Researcher: A phenylalanine sits beside a lysine on a loop of our target, a putative GNAT family acetyltransferase from Hyphomicrobiales. The design facing it is an 87-residue minibinder.

Target sequence: MIIRDATRDDASAACAVLRASIIELCEADHRGHPDILGRWLANKTPEIVASWADGQRRSLLVAVEEGTILAVGGLAHPGEITANYVSPQARFRGVSSAMVAVLEQRAAALGAREIELLSTETAHRFYLARGYLDVGPPTGKFGTAASYPMRKILAAP

Starting binder: MEKIQERYELDGQKYYAFFDSEADLEAYKSMLNDPEFKRMVGEFKAANGADSVSELSPLELLRLEEAMEEFLRKNYGRDGASFSFVN

Predicted complex (target, then binder):
Amino acid sequence: MIIRDATRDDASAACAVLRASIIELCEADHRGHPDILGRWLANKTPEIVASWADGQRRSLLVAVEEGTILAVGGLAHPGEITANYVSPQARFRGVSSAMVAVLEQRAAALGAREIELLSTETAHRFYLARGYLDVGPPTGKFGTAASYPMRKILAAP
Amino acid sequence: MEKIQERYELDGQKYYAFFDSEADLEAYKSMLNDPEFKRMVGEFKAANGADSVSELSPLELLRLEEAMEEFLRKNYGRDGASFSFVN
């Protein structure tokens, strides 16, 4: 398995992983509610995903094994994790942990002293276990899934 | 009671707006034409190094949602509107 920057050729497959992960693995967040799910998926299109790989303000990463994308990770420069979604077929293999480690290393290389993110309900315990702390109450709005604002202070060099 | 919901776009960035009442919706419509609101959005973009709202990250968009809600509270006396950017 290798984690690398996505190219435009990855956009369609990366989008499929994002959508499948949200639909199949984030039940705690959308609870099958068609409006919540529809709003969450509305900007998960190959065209929009390709725009996240532009590299100036954002990095989009893919975890790849034997030509198959196993996960998609996103970083808004310098230190906000914007995505960490694993394929339903690649769960329980440490892929999400490897992606977070790479995203953190990338953020540190860009000068970040801390990482911030908005966690899903589904991923909240995953981030707690990796040293992230809540920085406020979960944010929830009528007709949308809740988000958990979190941060982690990166170790000094 | 179901909230009124609408789909909107700000500076190239799509979002959903939810209103407790028609009065909240009308205040929101007034806010969109308010020069002070337009100035706040411009200052928000500049503070985050963005040329458009569509360049903002999910956390920056959440902060903008909060700023829009606070604008309605402070300038229109309404607290029944909420916003959610498509992220």

How do they meet?

Modeller: All structures and effects on binding here are computed, with none tested by experiment. That phenylalanine is target Phe142, which touches binder Lys3 and Phe18. Its neighbour Lys141 forms salt bridges with binder Glu65 and Glu69. Binder strands cover target Arg39, while binder Leu59 rests against target Glu80, Glu116, Leu117 and Leu118.

Researcher: The first trial changes binder Ala50 to Trp and Glu65 to Asp. What happens?

Modeller: It ranks lower than the start, which remains the running best. The loop tryptophan leans on target Arg57, but helical Asp65 loses the salt bridge to target Lys141, probably because it is shorter. Binder Asn48 also loses its backbone hydrogen bond to Arg57.

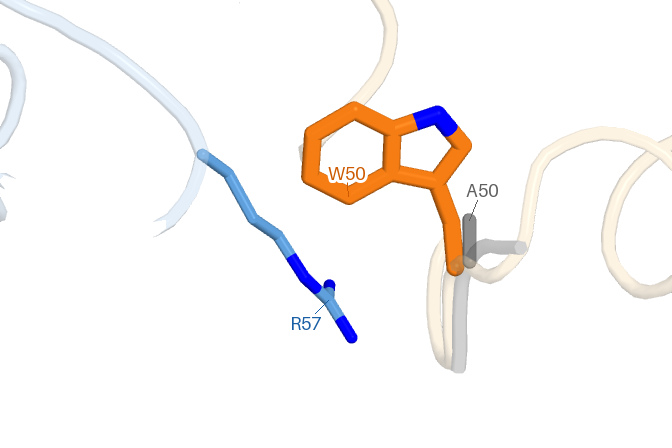
Ala50 to Trp beside target Arg57, with the old side chain gray, the new one orange and target residues blue. Each close-up shows one of several predicted models, with close polar atoms joined by dashes; the text counts only contacts that most of the models share.

Researcher: What about Lys3 to Gly with Asn48 to His?

Modeller: This pair also ranks lower. Glycine has no side chain to maintain the loop's contact with target Phe142, and binder Leu59 loses touch with target Leu117. Helical His48 keeps the backbone hydrogen bond to target Arg57.

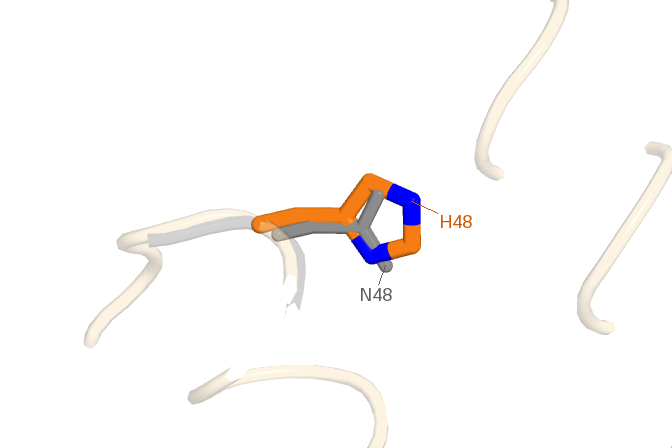
The binder's Asn48 to His substitution.

Researcher: And Phe18 to Trp, Ser57 to Arg and Pro58 to Glu?

Modeller: That ranks far lower, with no reliable bound arrangement predicted. In the running best, Phe18 touches target Arg39, Phe142 and Thr144, Ser57 hydrogen-bonds to target Glu80, and Pro58 meets target Thr82. Larger side chains may crowd these places, but no single cause can be identified.

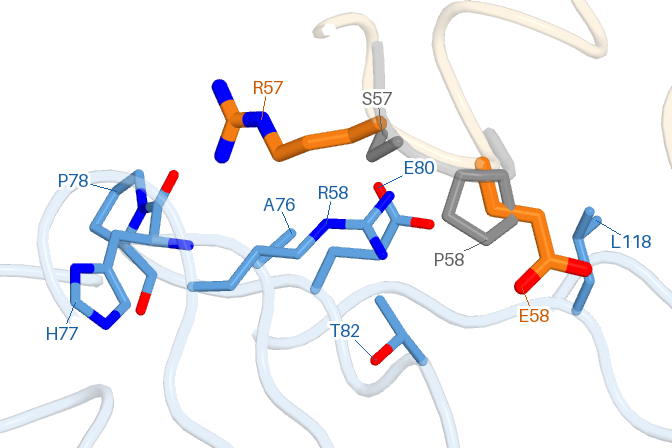
Pro58 to Glu and Ser57 to Arg, overlaid on the earlier pose near target Glu80 and Thr82.

Researcher: How do Gln5 to Glu and Leu59 to Ile fare?

Modeller: They rank higher and give the new running best. On the first strand, Glu5 turns a hydrogen bond with target Arg39 into a salt bridge. Helical Ile59 keeps leucine's contacts, while binder Phe18 loses target Thr144. Charge pairing is the likelier explanation, though neither substitution is tested alone.

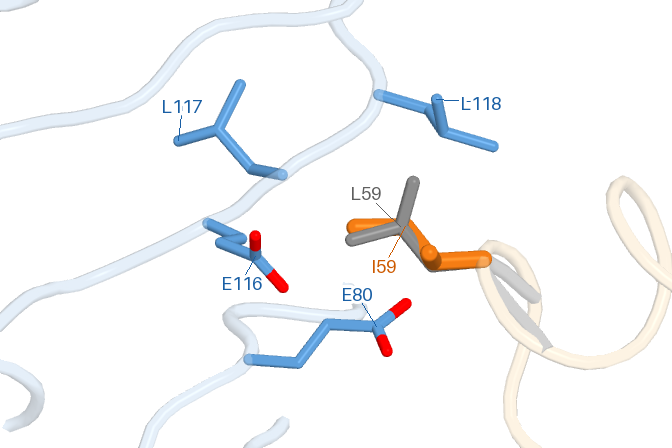
Leu59 to Ile among target Glu80, Glu116, Leu117 and Leu118.

Researcher: From there, what comes of Ala50 to Ser, Pro58 to Ile and Glu69 to Val?

Modeller: The trio ranks far lower, and where the binder sits is no longer clear. Helical Val69 lacks the charge that pairs Glu69 with target Lys141, and branched Ile58 may fit poorly where proline meets target Thr82. Ala50, in a loop, has only a faint contact with target Arg57 to lose. The three effects cannot be separated.

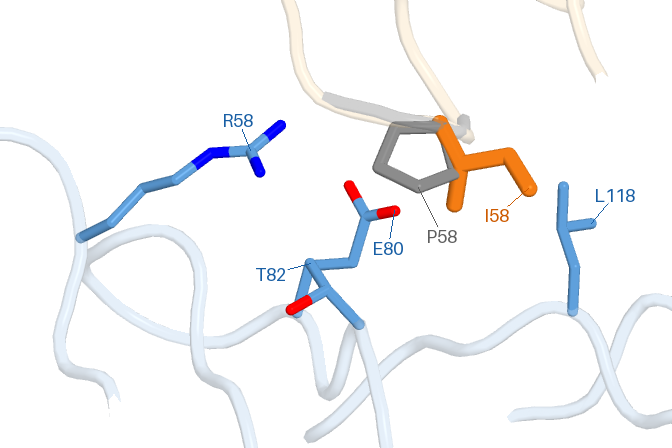
Pro58 to Ile, overlaid on the earlier pose near target Arg58, Glu80, Thr82 and Leu118.

Researcher: What of Phe18 to Leu, Ile59 to Leu and Glu66 to Asp?

Modeller: The variant ranks lower. On the second strand, Leu18 keeps target Phe142 but loses Arg39. Leu59 no longer reaches target Leu117, and helical Asp66, previously without a partner, only grazes target Lys141. Packing is both gained and lost elsewhere, so the contacts do not clearly explain the drop.

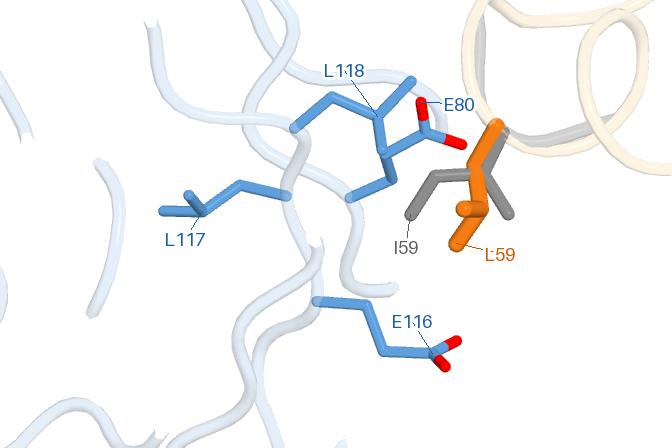
Ile59 to Leu with target Glu80, Glu116, Leu117 and Leu118.

Researcher: Next are Lys14 to Ile, Tyr16 to Phe, Phe18 to Gln and Ser84 to Met, all on strands.

Modeller: Together they rank higher, and all are carried forward. Ile14 gains contact with target Asn43, and Phe16 extends from target Arg39 to Ala42 and Phe142. Where serine merely brushes target Thr144, Met84 lies against Arg39, Lys141 and Phe142. Gln18 retains only Phe142, and some packing elsewhere disappears. Nonpolar side chains plausibly suit the target's aromatic ring and the hydrocarbon stems of its arginine and lysine, but the credit belongs to the group.

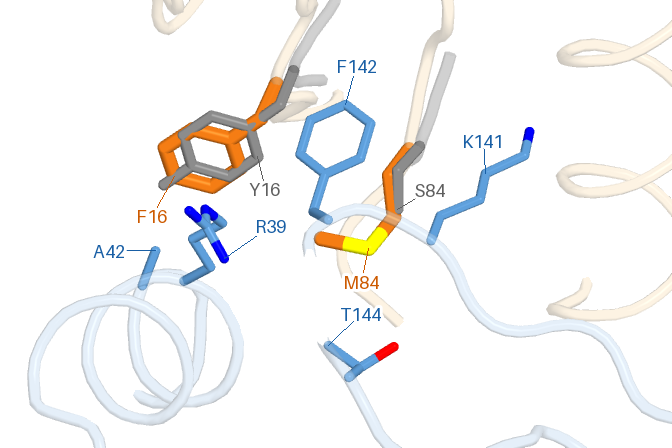
Tyr16 to Phe and Ser84 to Met near target Arg39, Ala42, Lys141 and Phe142.

Researcher: What follows from Glu5 to Ser, Ile59 to Ala, Ser82 to Asp and Met84 to Ile?

Modeller: The design ranks far lower. Ser5 reduces the salt bridge with target Arg39 to a hydrogen bond. Ala59 keeps its backbone bond to target Glu80 but sheds all of isoleucine's packing. Ile84 trades target Arg39 for Thr144, while Asp82 adds contact with target Lys141. The lost packing and charge pairing probably outweigh those additions.

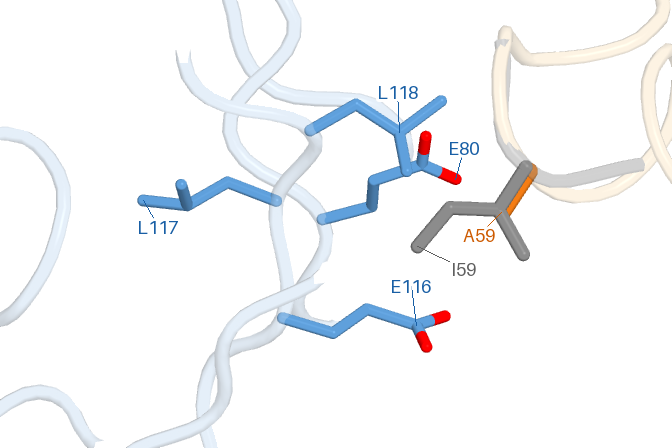
Ile59 to Ala opposite target Glu80, Glu116, Leu117 and Leu118.

Researcher: Consider Glu5 to Trp, Phe16 to Tyr, Pro58 to Phe and Leu62 to Met.

Modeller: This set ranks far lower too, and the binder's placement becomes uncertain. Tryptophan cannot replace Glu5's salt bridge to target Arg39. The other substitutions alter residues that rest on target Phe142, Thr82 and Leu118, respectively, but their individual effects are unresolved.

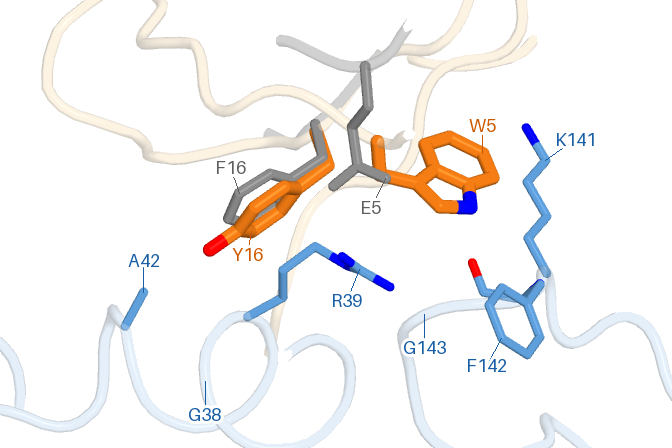
Glu5 to Trp and Phe16 to Tyr, overlaid on the earlier pose near target Arg39, Ala42 and Phe142.

Researcher: And Ala17 to Trp, Ser57 to Asn, Glu65 to Tyr and Val86 to Ser?

Modeller: Again the result ranks far lower, without a dependable model of the complex. Tyr65 removes a charge that pairs with target Lys141, and Trp17 adds bulk where alanine only skims target Phe142. Ser57's bond to target Glu80 and Val86's packing against target Asn43 may also suffer.

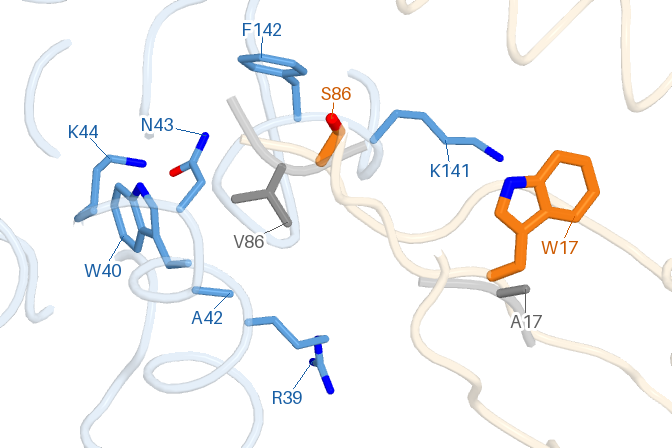
Val86 to Ser and Ala17 to Trp, overlaid on the earlier pose near target Trp40, Asn43 and Phe142.

Researcher: What does Glu5 to Lys with Ser30 to Asp do?

Modeller: It ranks lower. Lys5 loses both the packing and the salt bridge with target Arg39, as expected when positive charge faces positive charge. Position 30, on the binder's first helix, has no lasting target contact either way, so the charge reversal is the likelier cause.

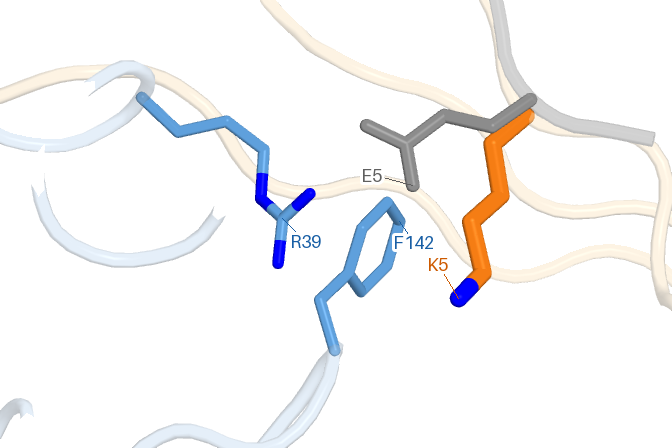
Glu5 to Lys near target Arg39 and Phe142.

Researcher: How about Glu55 to Asp, Pro58 to Asn and Leu62 to Arg?

Modeller: This combination ranks higher and becomes the running best. At the start of the third helix, Asn58 keeps proline's contact with target Thr82 and adds hydrogen bonds to that residue's backbone and, through its own backbone, to target Glu80. Proline has no amide hydrogen to donate, so this may explain the gain, though the substitution is not isolated. Arg62 still lies against target Leu118. In the loop, Asp55 exchanges packing and a salt bridge with target Arg57 for a backbone hydrogen bond. Binder Ile14 and Val86 also pick up target Ala42 and Trp40, respectively.

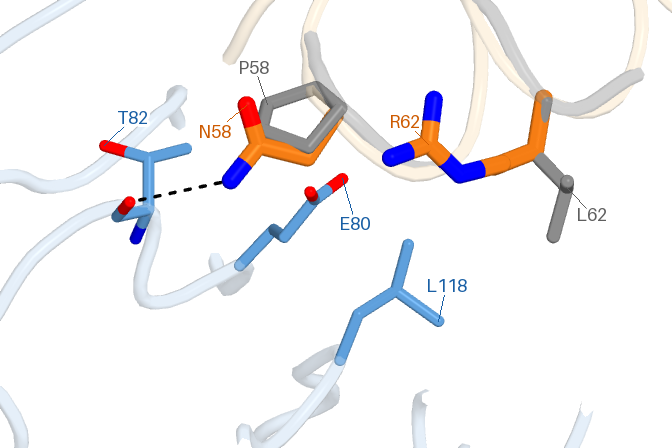
Pro58 to Asn and Leu62 to Arg beside target Glu80, Thr82 and Leu118.

Researcher: What about Glu6 to Arg and Arg7 to Lys, on the first strand?

Modeller: The rank is about unchanged, so neither is kept. Position 6 has no stable target contact before or after, and Lys7 gives up only a glancing touch on target Ala42. The newly gained contacts of binder Ile14 and Val86 disappear without evident cost.

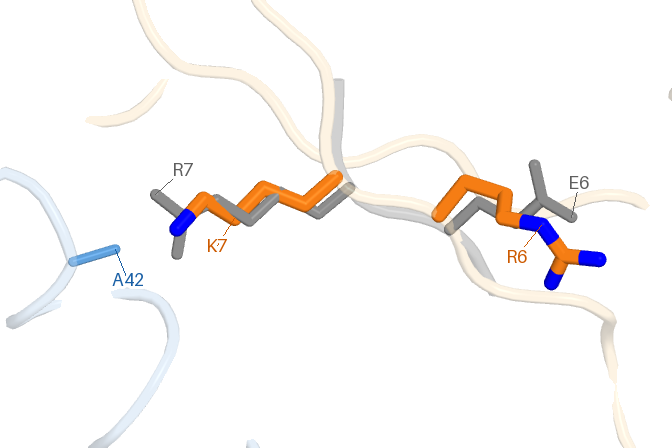
Arg7 to Lys and Glu6 to Arg, with target Ala42.

Researcher: Take Glu5 to Asp, Phe16 to Ala, Asp55 to Ala and Ser82 to Met.

Modeller: Those rank far lower. Asp5 keeps the charge but scarcely reaches target Arg39, Ala16 loses target Arg39 and Ala42, and binder Met84 also leaves Arg39. Ala55 preserves the backbone bond to target Arg57, and Met82 adds contact with target Lys141. Uncovering Arg39 probably costs more than this contact and new hydrogen bonds elsewhere return.

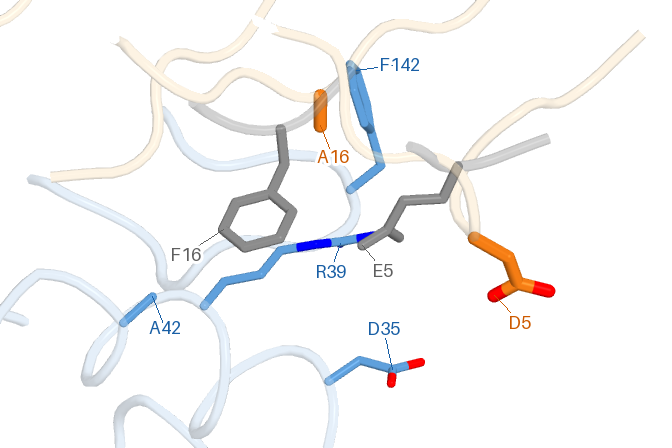
Phe16 to Ala and Glu5 to Asp near target Asp35, Arg39, Ala42 and Phe142.

Researcher: And Ser57 to Asp, Glu69 to Arg and Val86 to Ser?

Modeller: Against the running best, this ranks far lower. Asp57 replaces a hydrogen bond to target Glu80 with a close approach of like charges, and Arg69 loses the salt bridge to target Lys141. Ser86 adds hydrogen bonds to target Asn43 and the Arg39 backbone but loses Trp40. The mismatched charges are the likely problem.

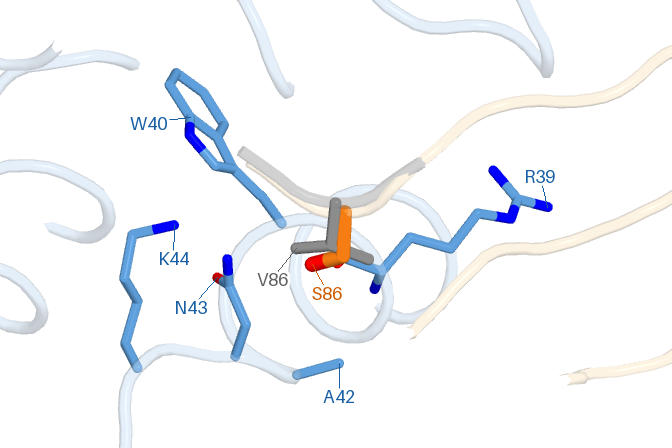
Val86 to Ser among target Arg39, Trp40, Ala42, Asn43 and Lys44.

Researcher: Which design is best overall?

Modeller: The one from the twelfth trial, which ranks far higher than the start and has a confidently predicted interface. It carries Glu5, Ile14, Phe16, Gln18, Asp55, Asn58, Ile59, Arg62 and Met84.

Final binder: MEKIEERYELDGQIYFAQFDSEADLEAYKSMLNDPEFKRMVGEFKAANGADSVSDLSNIELRRLEEAMEEFLRKNYGRDGASFMFVN

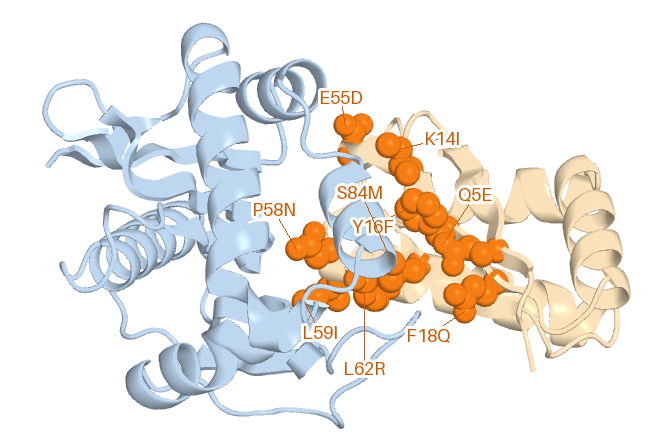
The final complex, with the target pale blue, the binder pale orange and side chains that differ from the start as orange spheres.

Researcher: So what does this target want from a binder?

Modeller: Substitutions come in groups here, so individual preferences are inferred. Around target Arg39, Asn43 and Phe142, the predictions favor glutamate at binder position 5, for both charge and reach, with nonpolar cover from Ile14, Phe16 and Met84. Along the target strands bearing Glu80, Thr82 and Leu118, they favor hydrogen bonding from binder Ser57 and Asn58, branched hydrophobic Ile59, and a side chain at 62 long enough to pack. Binder Glu65 and Glu69 complement target Lys141, while backbone hydrogen bonds engage target Arg57 and Lys44.

The predictions disfavor combinations that shorten the glutamates at binder positions 5 or 65, put positive charge at 5 or 69, trim 16 or 59 to alanine, place an acid at 57, or add bulky hydrophobic side chains at 58.